# Swapping side chains on a nanobody against a sulfurtransferase

A glutamate stood out on one helix of the target, a sulfurtransferase from Pseudomonadota. Its negative charge lay beside a nonpolar patch of alanine, isoleucine and valine, with a lysine and two glutamines farther along the mostly helical site. The binder was a 119-residue nanobody. All structures and binding effects described here were computed, not measured in a laboratory.

The target sequence: MEIILDKNGHLIDKEAWNLQVANQLAQTDNLKLTKQHEQIILAVRAIFEETGDTPPMRLLIKVLRQQLDDSIDSRYLYRLFPDGPVRLCSKYAGLPKPKHCM

The starting nanobody, numbered sequentially rather than by an antibody scheme: QVQLVESGGGLVQAGGSLRLSCAASGSIFRIFSAGWYRQAPGKQRELVATINYEGWIMYADSVKGRFTISRDNAKNTVYLQMNSLKPEDTAVYYCRHLYIIGMDLDDYWGQGTQVTVSS

In the starting model, all three binding loops reached the target. From CDR1, Arg30 formed a salt bridge with that glutamate, Glu50, while Phe32 covered the nonpolar patch and Ser33 hydrogen-bonded to target Gln67. From CDR2, Tyr53 shared the patch. From CDR3, Asp104 paired with target Lys62.

Each step tried one or more swaps on the parent, the best design up to that point. Swaps always refer to the binder.

## Step 1: R30Y, W56Q and L105P

With R30Y, W56Q and L105P, the binder was predicted to hold the target far less firmly. In the parent, Arg30 had paired with target Glu50, Trp56 had grazed Gln39, and Leu105 had rested against Lys62, Val63 and Gln66. The variant could not be placed reliably. Losing the charge pair or constraining CDR3 with proline might have hurt, but neither was tested separately here.

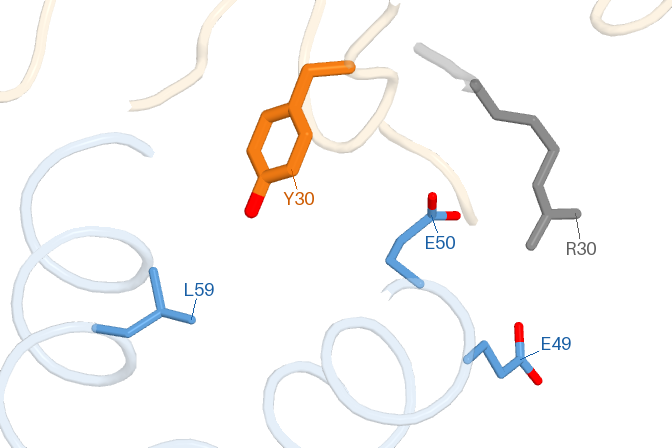
R30Y laid onto the parent's pose, with the old side chain gray, the new one orange and target Glu49, Glu50 and Leu59 blue. These views use one predicted model apiece and draw its polar contacts as dashes; a bond that most other predictions lack is treated as absent in the text.

## Step 2: R30F, F32L and E54D

Together, R30F, F32L and E54D were a large loss for predicted binding. They removed the charge facing target Glu50, shrank the side chain covering Ala46, Ile47, Glu50 and Val63, and shortened the acid beside Leu42. No dependable pose emerged to show which mattered, and the starting design remained the parent.

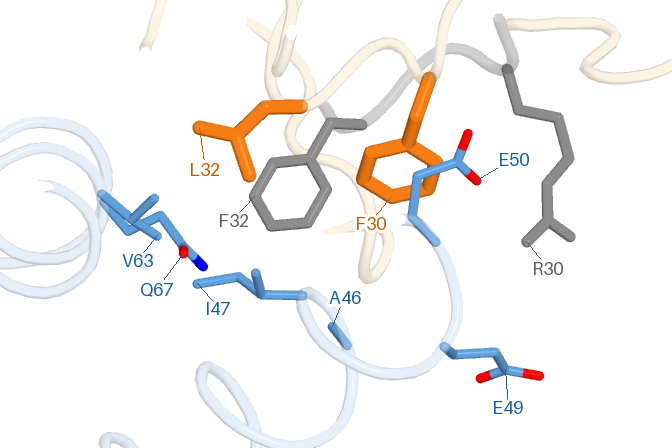
F32L and R30F beside target Ala46, Ile47, Glu50 and Val63.

## Step 3: E54L

The computed verdict on E54L was beneficial. Binder Glu54, in CDR2, had lain against target Leu42, and the new leucine kept that contact. A carboxylate is costly to shield from water, so a hydrocarbon side chain probably suited this nonpolar neighbor better. Over in CDR3, the backbone of Met103 also gained a hydrogen bond to target Arg58. This variant became the parent.

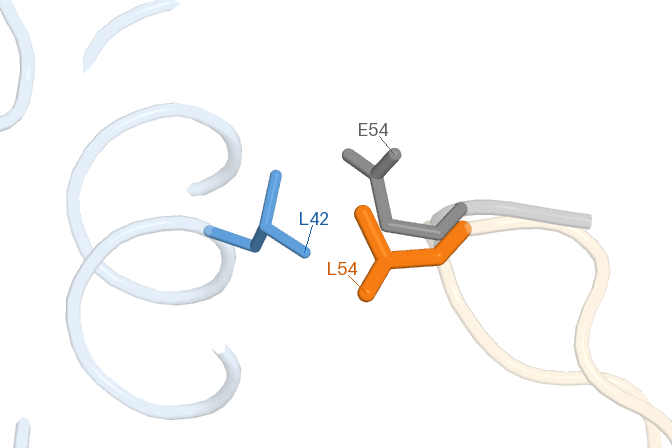
E54L next to target Leu42.

## Step 4: N52D

The N52D variant was about level with the parent in modelled binding. Both asparagine and aspartate at this CDR2 position only brushed target Gln67, so the added charge apparently had little to interact with. The backbone hydrogen bond from binder Met103 to target Arg58 disappeared without an evident penalty. The swap was not kept.

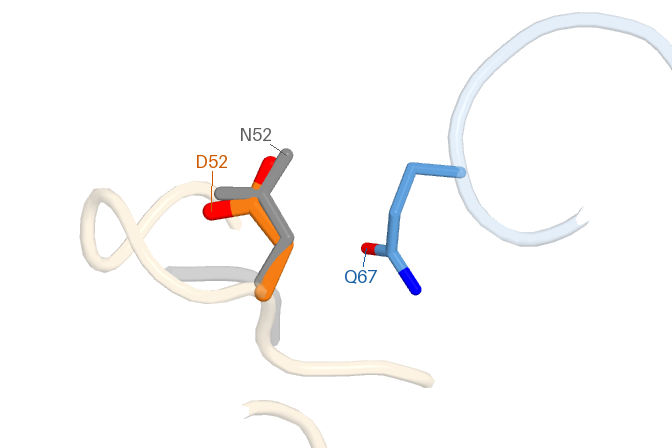
N52D near target Gln67.

## Step 5: R30Y, F32W, S33R and N52R

Set against the parent, the variant with R30Y, F32W, S33R and N52R showed much the same predicted binding. Binder Arg30 had by now only skimmed target Glu50, whereas Tyr30 leaned on it and bonded to it through the backbone. Trp32 still covered the nonpolar patch and added hydrogen bonds to target Glu50 and Gln67. Arg33 bonded to target Gln66 instead of Gln67, and Arg52 reached the backbone of both glutamines.

Meanwhile, binder Tyr53 lost its packing against target Ala43, Val63 and Gln67, which may have offset the new bonds. The parent stayed.

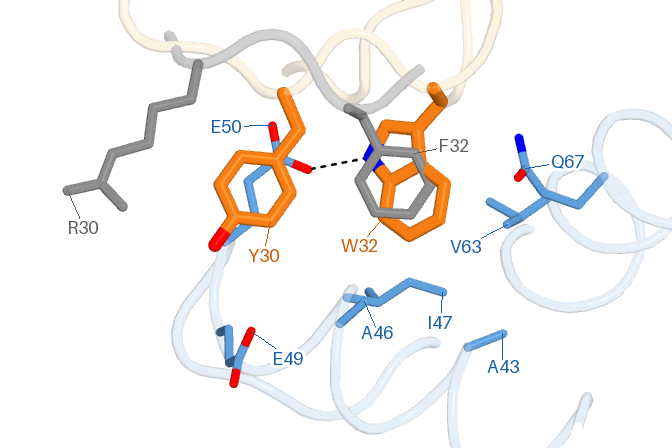
F32W and R30Y among target Ala46, Ile47, Glu50, Val63 and Gln67.

## Step 6: I31P, W56Y and M58N

The modelled effect of I31P, W56Y and M58N was reduced engagement with the target. Binder Trp56, in CDR2, had lain against target Gln39 and Leu42, but the smaller tyrosine found no lasting contact. Binder positions 31 and 58 had none before or after. Lost packing or a proline-altered CDR1 could have been responsible, and the set was dropped.

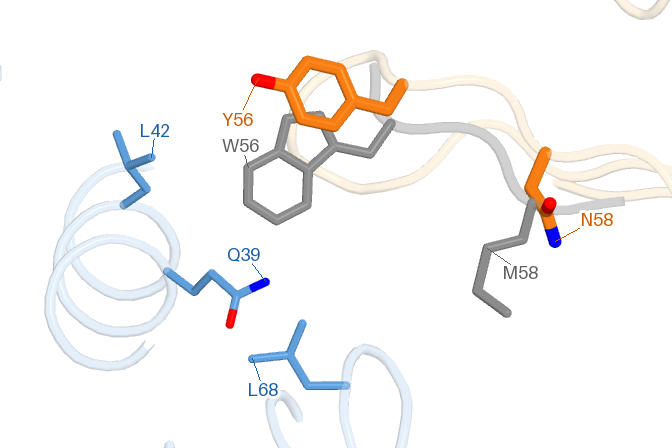
W56Y and M58N with target Gln39, Leu42 and Leu68.

## Step 7: M58N

With M58N alone, the binder was expected to hold the target about as firmly as the parent, which stayed in place. Neither side chain made steady contact from this CDR2 position. That suggested the previous loss had involved I31P, W56Y or the combination.

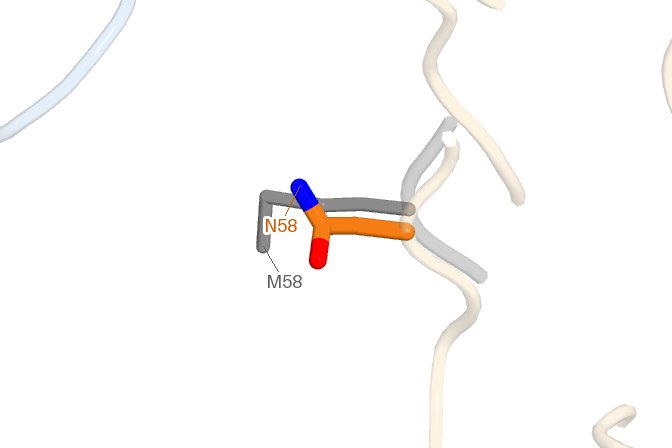
M58N, with no target residue close enough to be drawn.

## Step 8: R30L

R30L was a loss for predicted binding and was discarded. Arginine and leucine each made only glancing contact with target Glu50, while binder Ile100 shifted from Glu50 to Thr51. These small changes did not clearly explain the result, though arginine may have offered a longer-range attraction to the acid.

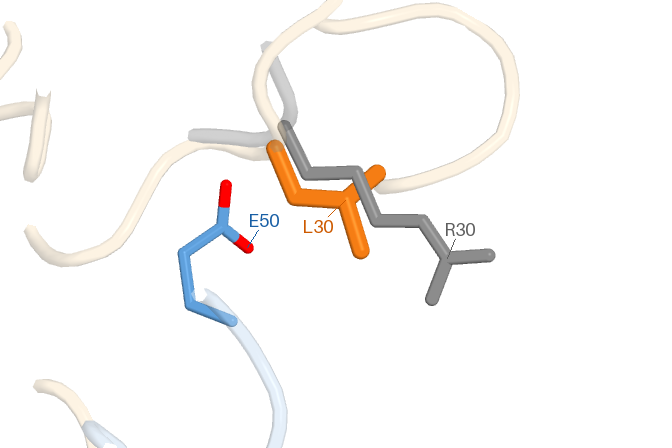
R30L beside target Glu50.

## Step 9: Y53F

The computed verdict on Y53F was inconsequential. Phenylalanine sat against target Ala43, Ala46, Val63 and Gln67 just as tyrosine had, suggesting that the hydroxyl added little. Elsewhere, binder Met103 gained contact with target Asp53, and hydrogen bonds to target Arg58 and Gln66 disappeared. The parent kept its tyrosine.

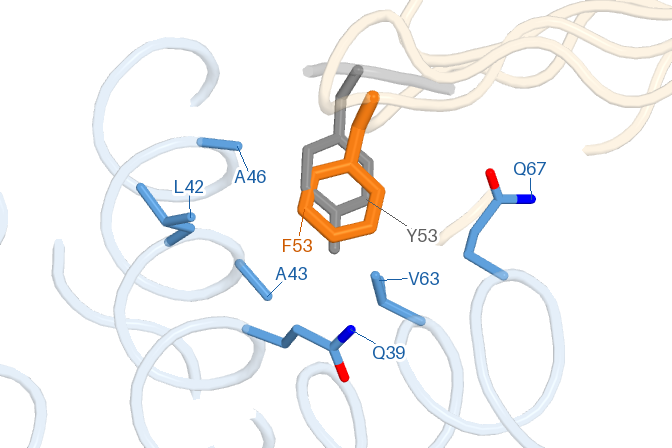
Y53F among target Ala43, Ala46, Val63 and Gln67.

## Step 10: Y53R, L54V and L105I

The variant with Y53R, L54V and L105I was predicted to be a far weaker binder than the parent. Binder Arg53 left the nonpolar patch for a salt bridge with target Glu50. Val54 lost target Leu42 and merely grazed Ala46 and Glu49, while Ile105 met target Leu59 and Lys62 but gave up Val63 and Gln66. The whole pose shifted, and the new charge pair apparently could not repay the lost packing. None of the swaps was kept.

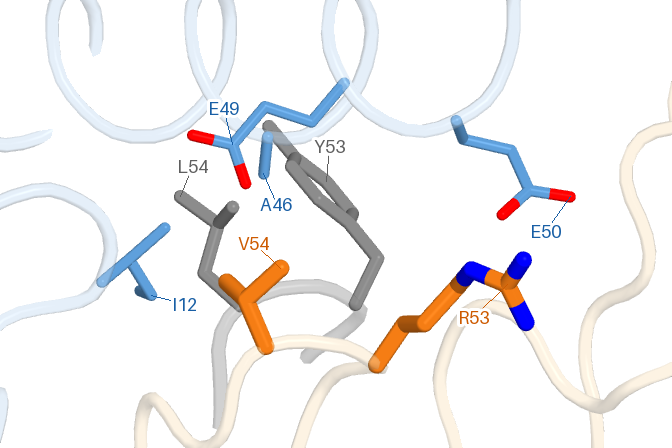
Y53R and L54V near target Ala46, Glu49 and Glu50, with the old binder laid onto the new pose.

## Step 11: L105Y

Compared with the parent, the L105Y variant had far inferior computed binding and was set aside. Binder Leu105 had fitted against target Lys62, Val63 and Gln66, whereas tyrosine yielded no trustworthy pose. As a lone swap, it marked this CDR3 position as sensitive, plausibly because a long, rigid ring did not fit against the helix.

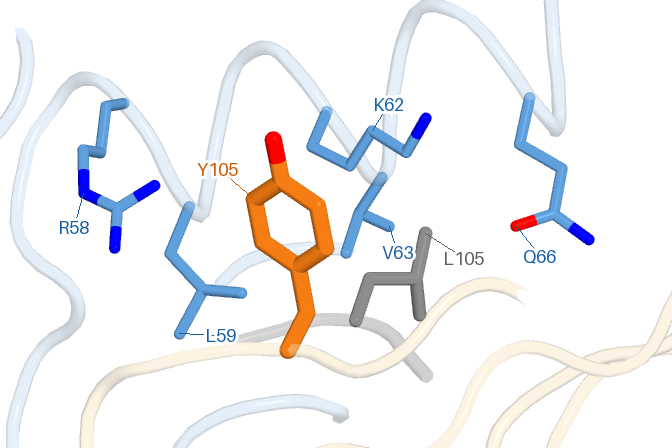
L105Y with target Leu59, Lys62, Val63 and Gln66.

## Step 12: Y53E, L54A, M103V and L105G

Y53E, L54A, M103V and L105G sharply reduced modelled engagement. In the parent, Met103 had touched target Thr51, Pro56 and Leu59, while the other three residues had covered the nonpolar patch, Leu42 and the stretch around Lys62. Every replacement was smaller, and no reliable pose remained. Stripping so much nonpolar surface was a likely cause, though no single swap could be blamed. The parent was unchanged.

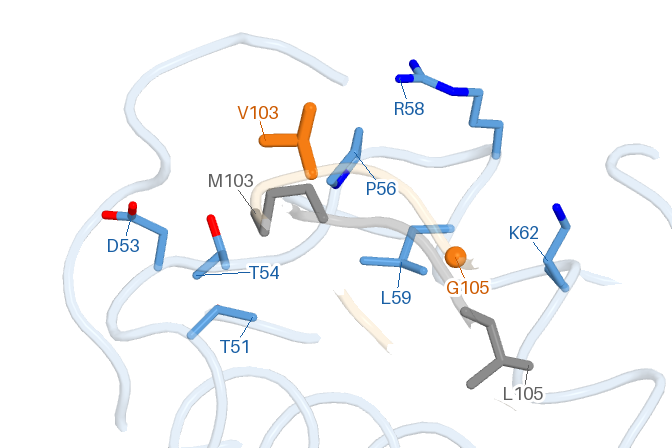
M103V and L105G near target Thr51, Pro56, Arg58, Leu59 and Lys62.

## Step 13: Y53R

With Y53R alone, the binder was predicted to grip the target far less firmly. Arginine again traded the ring's contacts with target Ala43, Ala46, Val63 and Gln67 for a salt bridge to Glu50, and binder Leu54 moved from target Leu42 to Ala46. This swap was therefore enough for a large loss without its companions from step 10, even with a new charge pair. It was not kept.

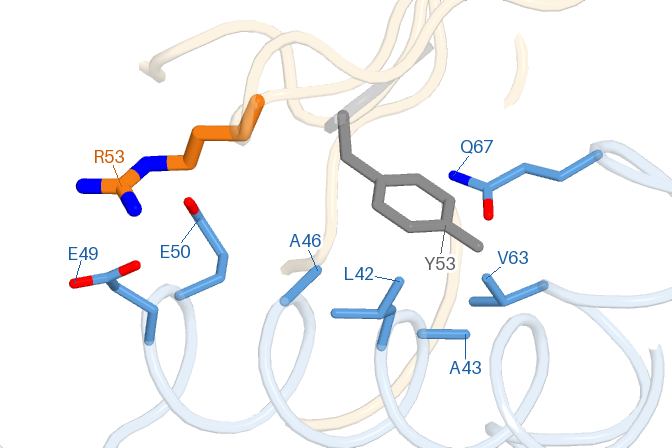
Y53R among target Ala43, Ala46, Glu50, Val63 and Gln67.

## Step 14: F32L, Y53S and M103E

F32L, Y53S and M103E amounted to a large loss for expected binding. Both binder rings over target Ala46 and Val63 vanished at once, and an acid replaced the methionine near target Pro56 and Arg58. Uncovering the patch was a plausible cause, but the variant had no credible pose to inspect. The parent stood.

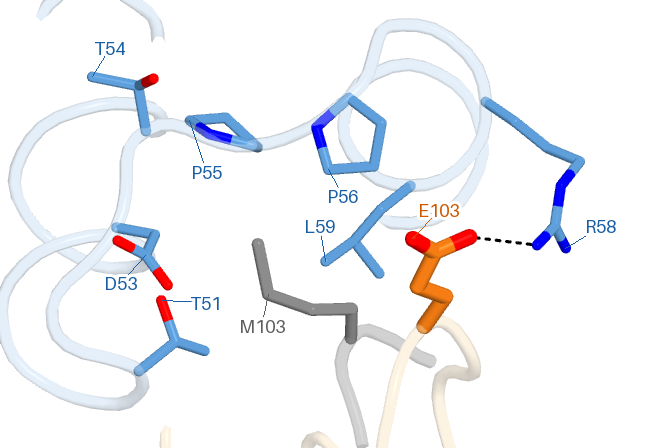
M103E near target Thr51, Pro56, Arg58 and Leu59.

## Step 15: F32I, S33T, R96M and I100G

The computed verdict on F32I, S33T, R96M and I100G was detrimental. Binder Ile32 kept target Glu50 and Val63 but lost Ala46 and Ile47, and Gly100 gave up Ile47 and Glu50. Binder Met96 could not keep arginine's hydrogen bond to target Gln66, although Thr33 bonded to both Gln66 and Gln67. The pose shifted, perhaps because two side chains had let go of target Ile47. These swaps were dropped.

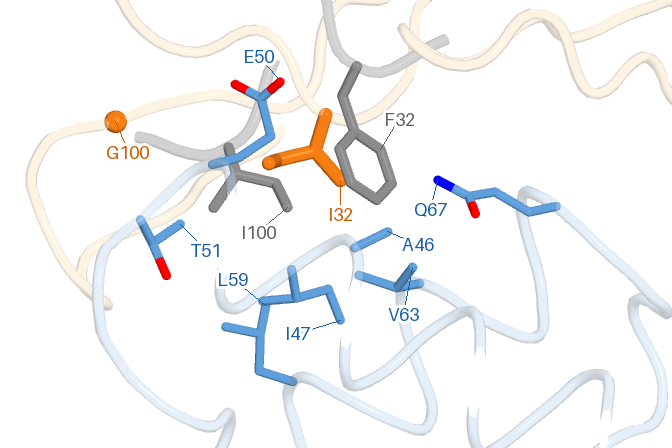
F32I and I100G with target Ala46, Ile47, Glu50 and Val63.

## Step 16: Y53N, M103E and D107S

The variant with Y53N, M103E and D107S was predicted to be a stronger binder than the parent, and replaced it. Binder Asn53 covered less of the patch than tyrosine had, but stayed against target Ala46 and hydrogen-bonded to its backbone and to Glu50. Binder Glu103 kept target Pro56 and formed a salt bridge with Arg58, where methionine had offered a backbone hydrogen bond. Position 107 in CDR3 made no steady contact either way, and binder Leu54 moved from target Leu42 to Arg45, Ala46 and Glu49.

The new polar pairings probably helped, though none was isolated. M103E had also appeared in step 14, where Phe32 was replaced and position 53 held serine, so its company evidently mattered.

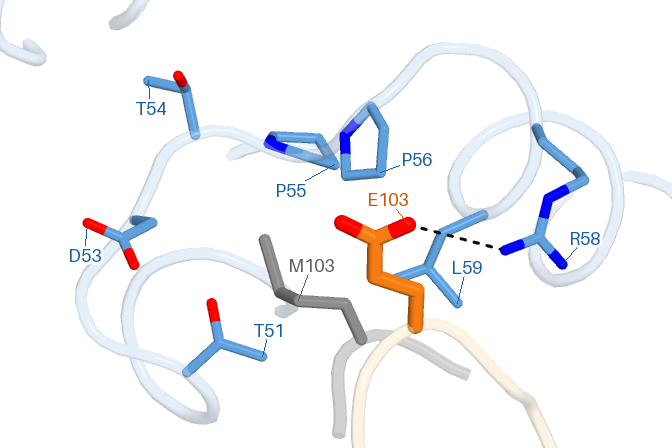
M103E alongside target Thr51, Pro56, Arg58 and Leu59.

## Step 17: I28T, F29L, W56Y and L105V

Set against the new parent, the variant with I28T, F29L, W56Y and L105V had superior predicted binding, and all four swaps were kept. CDR1 positions 28 and 29 had no lasting target contact before or after. Binder Tyr56 rested on target Leu42 as tryptophan had, and Val105 kept target Lys62 and Val63 while releasing Gln66. Binder Leu98 now lay against that glutamine, and Arg96 bonded to its backbone. The compact valine may have let its neighbors settle closer, but the credit belonged to the set.

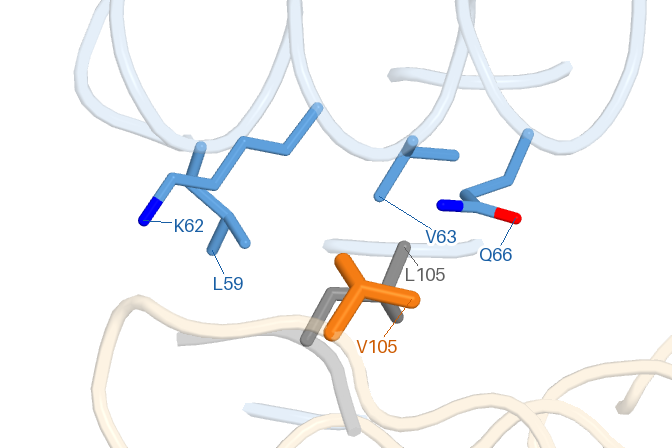
L105V beside target Leu59, Lys62, Val63 and Gln66.

## The swaps carried forward

The design from step 17 was the best overall, with far better predicted binding than the start. It carried I28T, F29L, Y53N, E54L, W56Y, M103E, L105V and D107S.

Its sequence: QVQLVESGGGLVQAGGSLRLSCAASGSTLRIFSAGWYRQAPGKQRELVATINNLGYIMYADSVKGRFTISRDNAKNTVYLQMNSLKPEDTAVYYCRHLYIIGEDVDSYWGQGTQVTVSS

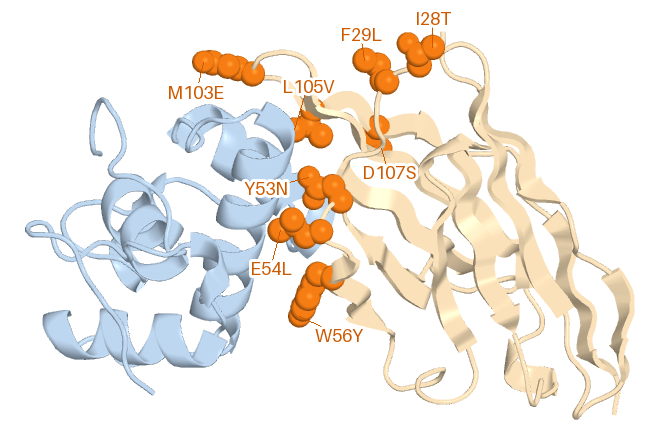
The whole final complex, with the target pale blue, the binder pale orange and side chains that differ from the start as orange spheres.

## What this target wants from a binder

The predictions favored a covered nonpolar center, with the binder's aromatic Phe32 over target Ala46, Ile47 and Val63, and Ile100 against Ile47 and Leu59. Tryptophan at binder position 32 was tolerated in one combination, while every set with a smaller residue there fared worse. Leucine was preferred to glutamate at binder position 54, and leucine or valine suited position 105, against target Lys62 and Val63.

Around that center, the favored design matched charges: binder Arg30 with target Glu50, Glu103 with Arg58, and Asp104 with Lys62. Binder Ser33 and Arg96 supplied hydrogen bonds to target Gln67 and Gln66, respectively. Binder position 53 accepted either a ring on the patch or, in combination, an asparagine bonding to target Ala46 and Glu50.

The clearest things to avoid, each predicted to weaken binding by itself, were arginine at binder position 53, tyrosine at 105 and leucine at 30. Proline, glycine and isoleucine at 105 appeared only in combinations that fared far worse, so the case against them was less direct. The predictions gave no reward for extra polar bonds when the pose shifted and central packing was lost.